# Interface mutations in a minibinder against a Pseudoalteromonas AIG2-like protein

A binder that covers exposed helices has to displace water from both apolar side chains and polar groups, and compensate for the hydrogen bonds lost in doing so. Such a surface is the site here, on the gamma-glutamylcyclotransferase AIG2-like domain-containing protein from Pseudoalteromonas. All structures and binding outcomes below are computed, and none is measured.

Target sequence: MNKEVNQLFVYGSLAPGCANEHVLKPLAGDFETGWVKGKLYEQGWGAAMGYPGIELDAQGEWVQGFLFYSEQLTDYLHVLDGFEGLEYKREVCEVKKASGDMCIAYIYTLVKHA

Starting 79-residue minibinder: SINSGLYYFVIYFQVPGQESTPVGTWDELEDAREMLRQLLEAFEVPPAEIERVIDDLIEDGELVPLRRGNILRVEREPN

Here is the predicted structure of the unmutated complex.
Amino acid sequence: MNKEVNQLFVYGSLAPGCANEHVLKPLAGDFETGWVKGKLYEQGWGAAMGYPGIELDAQGEWVQGFLFYSEQLTDYLHVLDGFEGLEYKREVCEVKKASGDMCIAYIYTLVKHA
Amino acid sequence: SINSGLYYFVIYFQVPGQESTPVGTWDELEDAREMLRQLLEAFEVPPAEIERVIDDLIEDGELVPLRRGNILRVEREPN
């Protein structure tokens, strides 16, 4: 698919009501509930700060989070990469909506450390 | 149409080891300043310094380093 992905799945500190939700403020987007299949690690390397991380896994559990939509997302991705740092990587995932419909979104997943 | 914009503004962001790339363009100074304010808040620039840093970015054309080695800058482009 060559059309830009305009949705970001957030499940950690960027989510509404969480510590870093302000990072998405410049995009003035909208949120809705969604789910991805994977394993959520509550005690990753950000555990002292309470920041979770996910590994995607089609055999995993549904992890609840939010789809964030903004037409400005594509131009902001490198800003988010700079914010998330080397602890996370950006990839594309399938997200289930409350309707049962599936969509495609970006997600920041854990980079495994030695 | 009459517009007061002799310039438009381009905000650039650079992640370490990568090319500086635009975040967007703004026709109005106050819209550019608001976007910069939000970016500086996102990267935890102290609130007391934000307006001075914005002035450095816009008026002086300074490169502003942010945490994790990121770099923010602004260019004025003639219309």

Each step is made on the best design so far and compared with it. Mutations carry forward only where stated.

## The first helix and the strands

Step 1 combines M35I, Q38I and R67M. On the binder's first helix, Met35 touches target Pro26 and Tyr76, and Gln38 touches Pro26; on its third strand, Arg67 lies against target Phe83. Predicted affinity is higher, and all three mutations are kept. Ile35 retains only Pro26, Ile38 spans target Lys25 and Pro26, and Met67 has no steady partner, although later models place it against Phe83. Binder Val23 also gains target Tyr76 and Val79. A more apolar cover for Pro26 may contribute, but no mutation is tested alone.

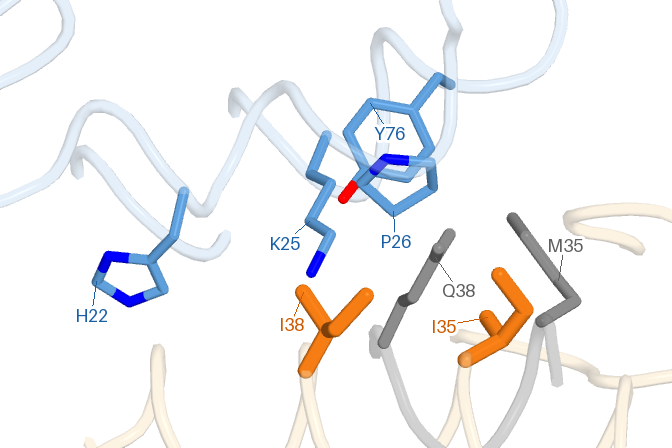
Q38I and M35I near target Lys25, Pro26 and Tyr76, with old side chains in gray, new ones in orange and target residues in blue. Only one of the repeated predictions is pictured each time, with dashes for its possible hydrogen bonds; only those that persist from model to model count as bonds in the text.

Step 2, T21K, replaces a second-strand threonine that hydrogen-bonds to target His78 through both backbone and side chain. The mutation is predicted to be beneficial and carries forward. Lys21 keeps the backbone bond and rests against the histidine, so its long methylene chain may cover the ring better.

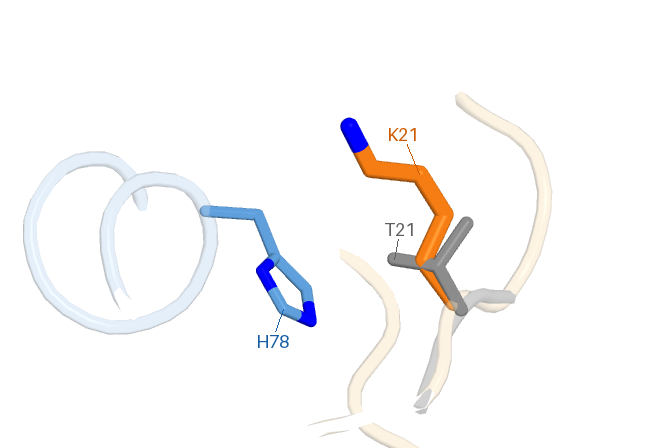
T21K beside target His78.

Step 3 pairs F13L with V23M. Binder Phe13, on the first strand, contacts target His78 and Val79, while binder Val23, on the second, contacts target Tyr76. Computed binding goes down sharply. Both new residues meet His78 and Val79, but binder Lys21 loses its backbone bond. A smaller side chain beside a longer one may shift the sheet against the target helix.

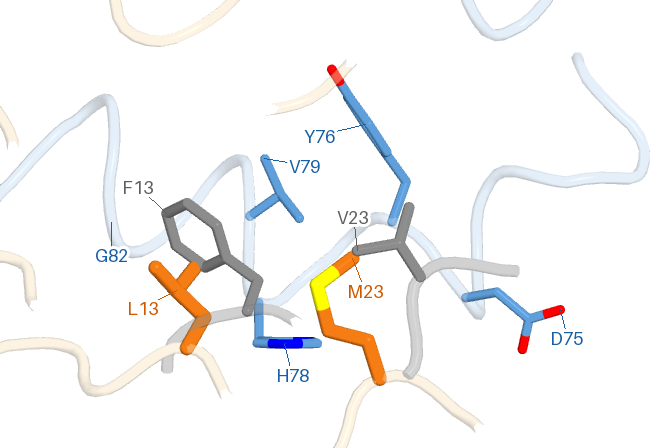
F13L and V23M facing target Tyr76, His78 and Val79.

## The loops and their neighbors

In step 4, V15Y alters a binder loop residue that touches target His78. Predicted affinity is much lower. Tyr15 sits against target Asp81 and Gly82 instead, suggesting that the ring is too large for the place valine occupies.

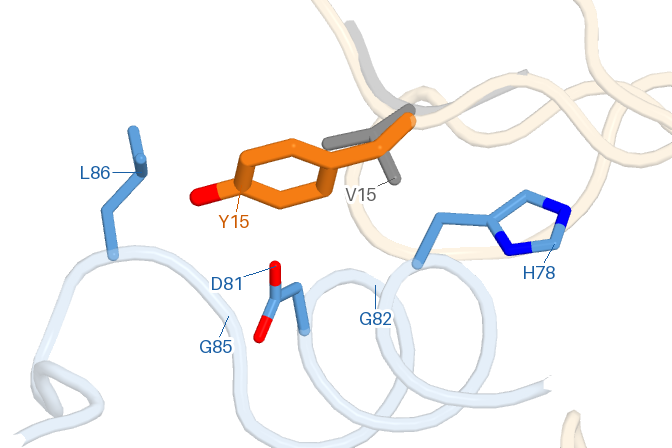
V15Y near target His78, Asp81 and Gly82.

Step 5 introduces V15R and I38D, where the valine touches target His78 and the isoleucine covers target Lys25 and Pro26. The pair is predicted to destabilize the complex strongly. Arg15 keeps His78 and forms a salt bridge with target Asp81, but Asp38 only grazes Lys25, and binder Arg68 leaves target Trp45. The ion pair may not repay the lost apolar contact, or arginine may itself be costly.

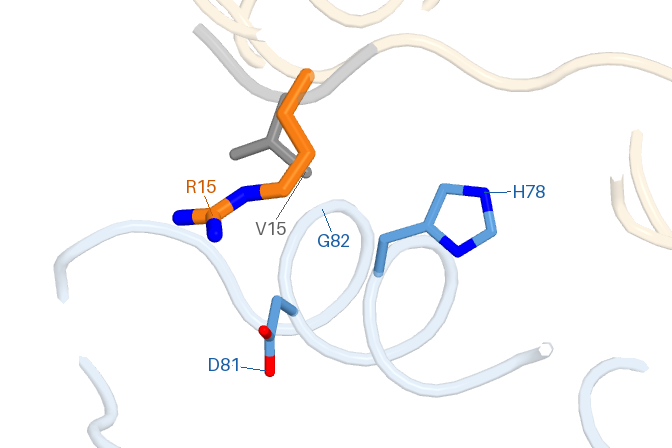
V15R with target His78, Asp81 and Gly82.

Step 6 tests R68I in another binder loop, where Arg68 leans on target Trp45 and hydrogen-bonds to the backbone of target Phe83. The mutation is expected to hurt considerably. Ile68 makes no lasting contact, probably because a short, branched hydrocarbon has neither arginine's reach nor its hydrogen-bond donors.

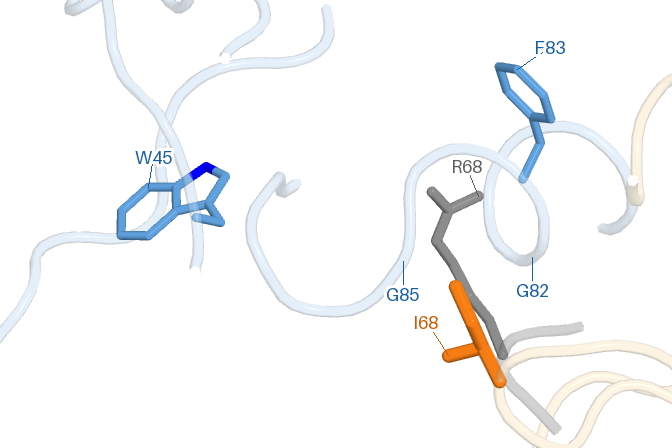
R68I near target Trp45 and Phe83.

Step 7 joins F43L and N70D. Phe43, on the binder's first helix, covers target Val79, Gly82 and Phe83; Asn70, on its fourth strand, touches Gly82 and hydrogen-bonds to that residue's backbone. Predicted affinity is far lower, and the binder cannot be placed reliably. Leucine offers less surface, and an aspartate side chain cannot donate to a backbone carbonyl, so either could be responsible.

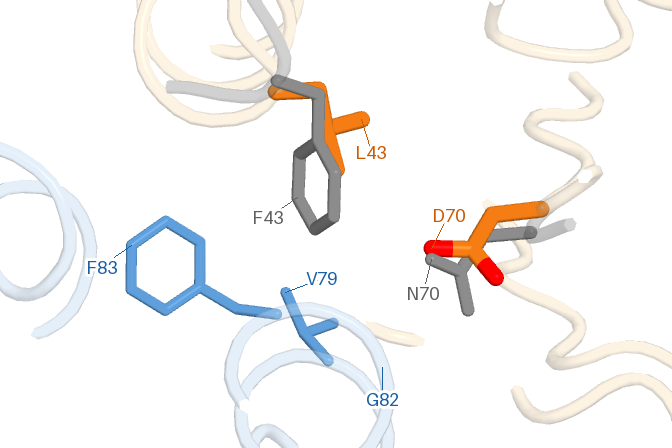
F43L and N70D, overlaid on the earlier design's pose, with target Val79, Gly82 and Phe83.

Step 8 comprises V15R, K21R and M67V. Binder Val15 and Lys21 both contact target His78, and Met67 touches target Phe83. The set is predicted to be highly deleterious. Arg15 again pairs with target Asp81 and Arg21 preserves the lysine's interactions, while Val67 loses Phe83. These contacts do not clearly explain so large a decline, although both variants containing Arg15 fare poorly despite the salt bridge.

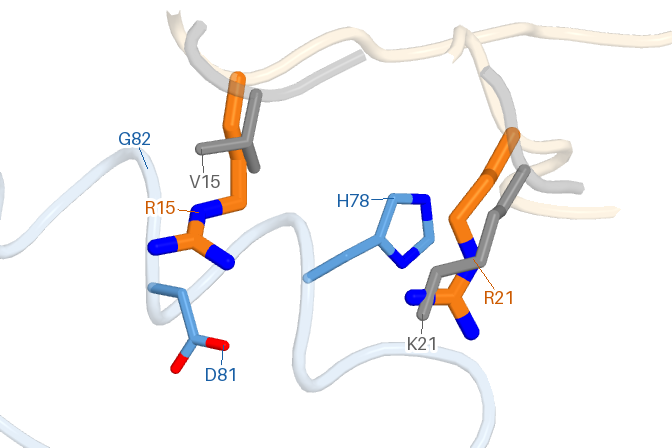
V15R and K21R beside target His78 and Asp81.

## The helix face around binder position 42

Step 9, A42G, removes the methyl group with which the binder's first helix touches target Val23. Computed binding goes down. Gly42 only brushes target His22, Val23 and Phe83. Lost packing is a likely cause, and glycine's low helix propensity may add to it.

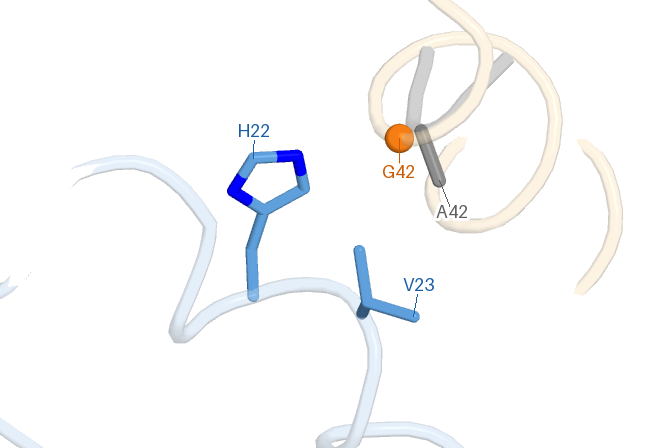
A42G opposite target His22 and Val23.

Step 10 makes I35M and A42I, at residues touching target Pro26 and target Val23, respectively. Together they are predicted to stabilize the complex, and both enter the best design so far. The restored Met35 still contacts Pro26, while Ile42 reaches target Val23, Pro26 and Phe83. Fuller occupation of this apolar patch plausibly outweighs contacts lost elsewhere with target Lys25 and Tyr76, though methionine may share the credit.

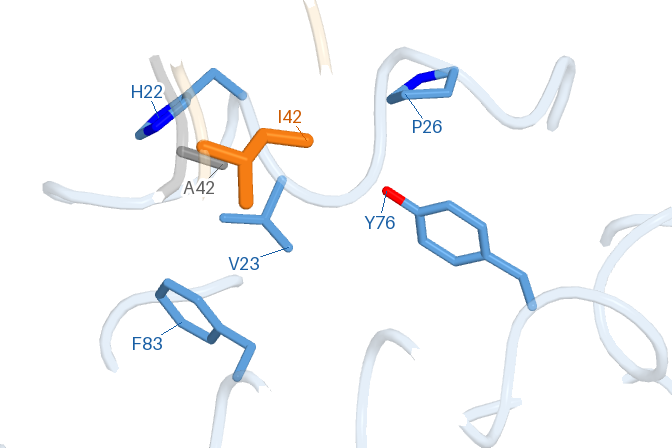
A42I among target Val23, Pro26 and Phe83.

Step 11 applies M35S, I42W and N70T. Met35 touches target Pro26, Ile42 fills the patch just described, and Asn70 bonds to the backbone of target Gly82. Computed binding drops steeply, and no dependable pose emerges. Tryptophan may overfill the patch, but serine's small size and threonine's shorter reach are also possible causes.

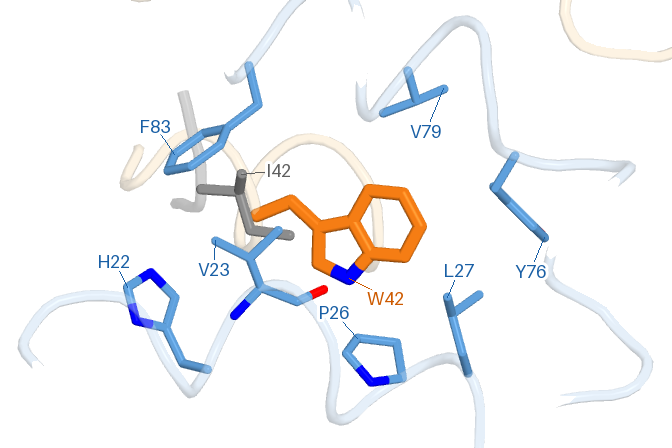
I42W with target Val23, Pro26, Val79 and Phe83.

Step 12 brings together F13N, L39M and R68F. Phe13 now contacts target His78, Val79 and Gly82, the helix residue Leu39 skims target Tyr76 and Val79, and Arg68 engages target Trp45 and Phe83. The combination is expected to hurt greatly. The binder's placement is uncertain, but chemistry suggests a cost from losing the ring at position 13 and the donors at position 68.

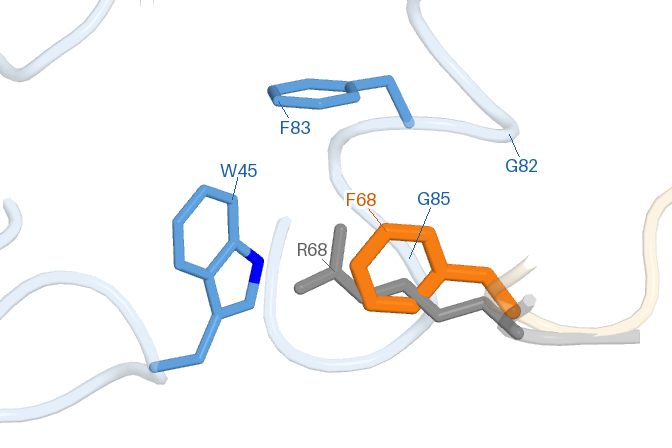
R68F, overlaid on the earlier design's pose, near target Trp45 and Phe83.

Step 13 consists of S20A, I38N and I42A. Binder Ser20 lies in a loop without a steady partner, Ile38 touches target Pro26, and Ile42 meets target Val23, Pro26 and Phe83. Predicted affinity is lower. Ala20 remains unengaged and Asn38 keeps Pro26, but Ala42 reaches only target Val23, and binder Pro22 loses a backbone hydrogen bond to target His78. The result fits a preference for more apolar bulk on this helix without isolating a position.

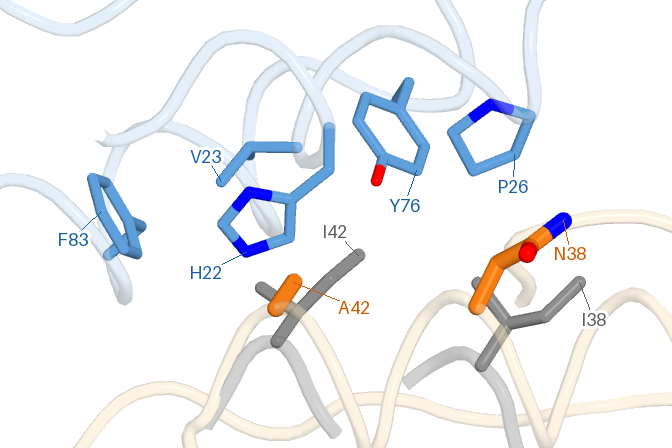
I42A and I38N facing target Val23, Pro26 and Phe83.

## The surface around target His78 and Val79

Step 14 combines K21H, L39R and N70G. Lys21 holds target His78, Leu39 lies at the edge of target Tyr76 and Val79, and Asn70 bonds to target Gly82. The mutations are predicted to be strongly deleterious, and the model settles on no reliable arrangement. Arginine may bring charge into an apolar space, while glycine removes the hydrogen-bonding amide.

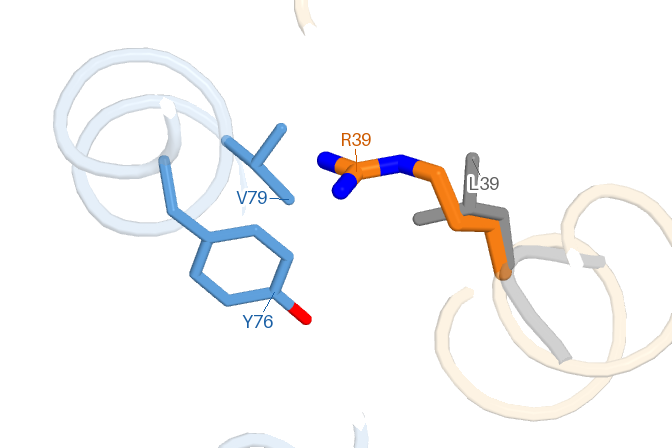
L39R, overlaid on the earlier design's pose, beside target Tyr76 and Val79.

Step 15, K21T, reverts the lysine that lies along target His78 and bonds to it through the backbone. Computed binding goes down. Thr21 still touches the histidine but lacks the backbone bond. Because threonine makes that bond before step 2, lysine's longer side chain is the explanation that better fits both comparisons.

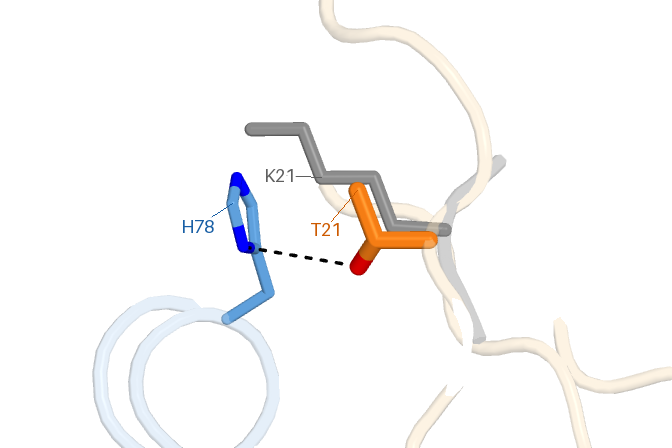
K21T next to target His78.

Step 16 pairs V23S with I42V. Binder Val23 touches target Val79, while Ile42 spans target Val23, Pro26 and Phe83. Predicted affinity is much lower. Ser23 hydrogen-bonds to target His78, and Val42 gains a backbone bond to target His22 but keeps only target Val23 of its former partners. Binder Lys21 and Pro22 lose their backbone bonds to His78. The new polar contacts apparently cannot replace the lost packing and strand anchoring.

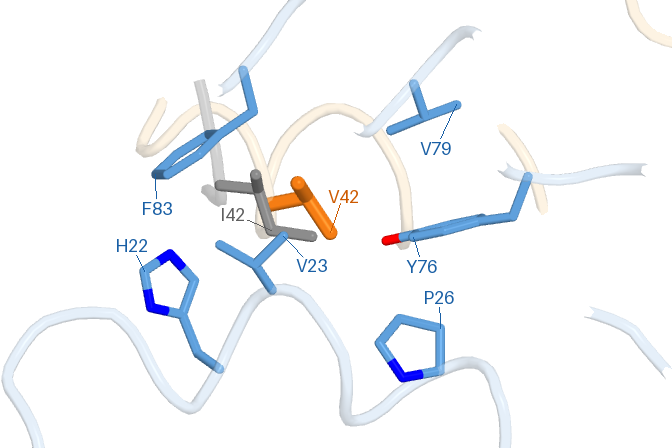
I42V near target His22, Val23, Pro26 and Phe83.

Step 17 introduces V23M and R68V, replacing the valine against target Val79 and the arginine against target Trp45 and Phe83. The pair is predicted to destabilize the complex markedly. Met23 reaches target Tyr76 and Val79, Val68 merely grazes target Gly85, and binder Pro22 loses its bond to His78. Removing arginine could suffice, as in step 6, but Met23 also accompanies a lost strand hydrogen bond in step 3.

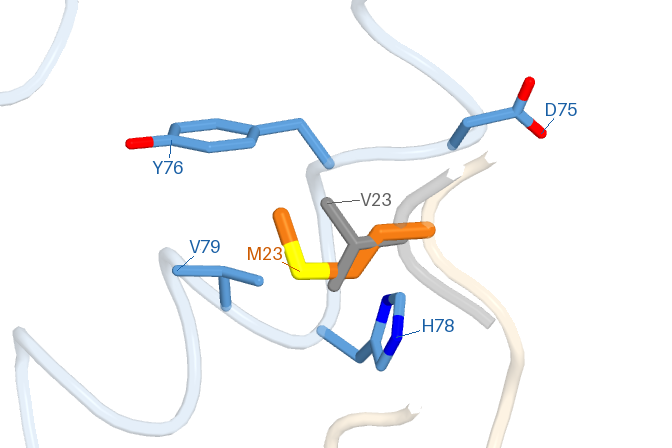
V23M with target Tyr76, His78 and Val79.

## The interface as a whole

The best design overall comes from step 10. It differs from the start by T21K, Q38I, A42I and R67M, has far higher predicted affinity, and is modelled with a confident interface.

Final sequence: SINSGLYYFVIYFQVPGQESKPVGTWDELEDAREMLRILLEIFEVPPAEIERVIDDLIEDGELVPLMRGNILRVEREPN

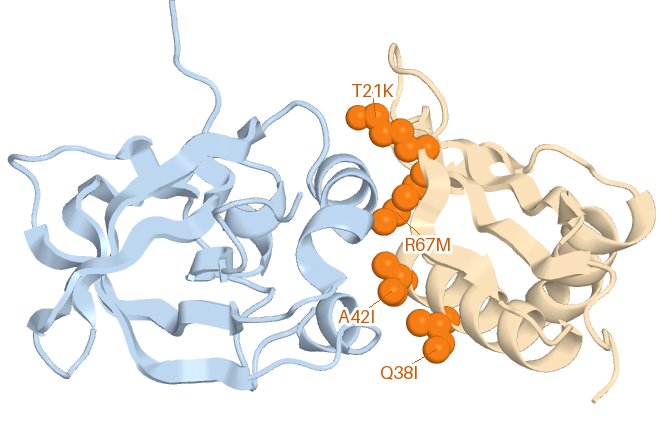
The final complex, with the target in pale blue, the binder in pale orange and side chains that differ from the start as orange spheres.

The predictions favor an apolar helix face, with binder Met35 and Ile38 over target Pro26, a medium-sized branched Ile42 between target Val23, Pro26 and Phe83, and an aromatic Phe43 over target Val79, Gly82 and Phe83. On the binder's sheet, they favor Phe13 and a compact Val23 against target Val79, with Met67 beside target Phe83. Most of these preferences rest on combined mutations.

Single mutations give firmer support to a small apolar Val15 and a long Lys21 at target His78, and to Arg68 reaching target Trp45 and the Phe83 backbone. The favored design also hydrogen-bonds to His78 through the backbone of binder residues 21 and 22, and to target Gly82 through the Asn70 amide. The predictions disfavor bulky residues at binder position 15, glycine at 42 and apolar replacements at 68. Less certainly, they argue against tryptophan at 42, charge at 38 or 39, replacing Asn70, and trading apolar packing for new salt bridges or hydrogen bonds.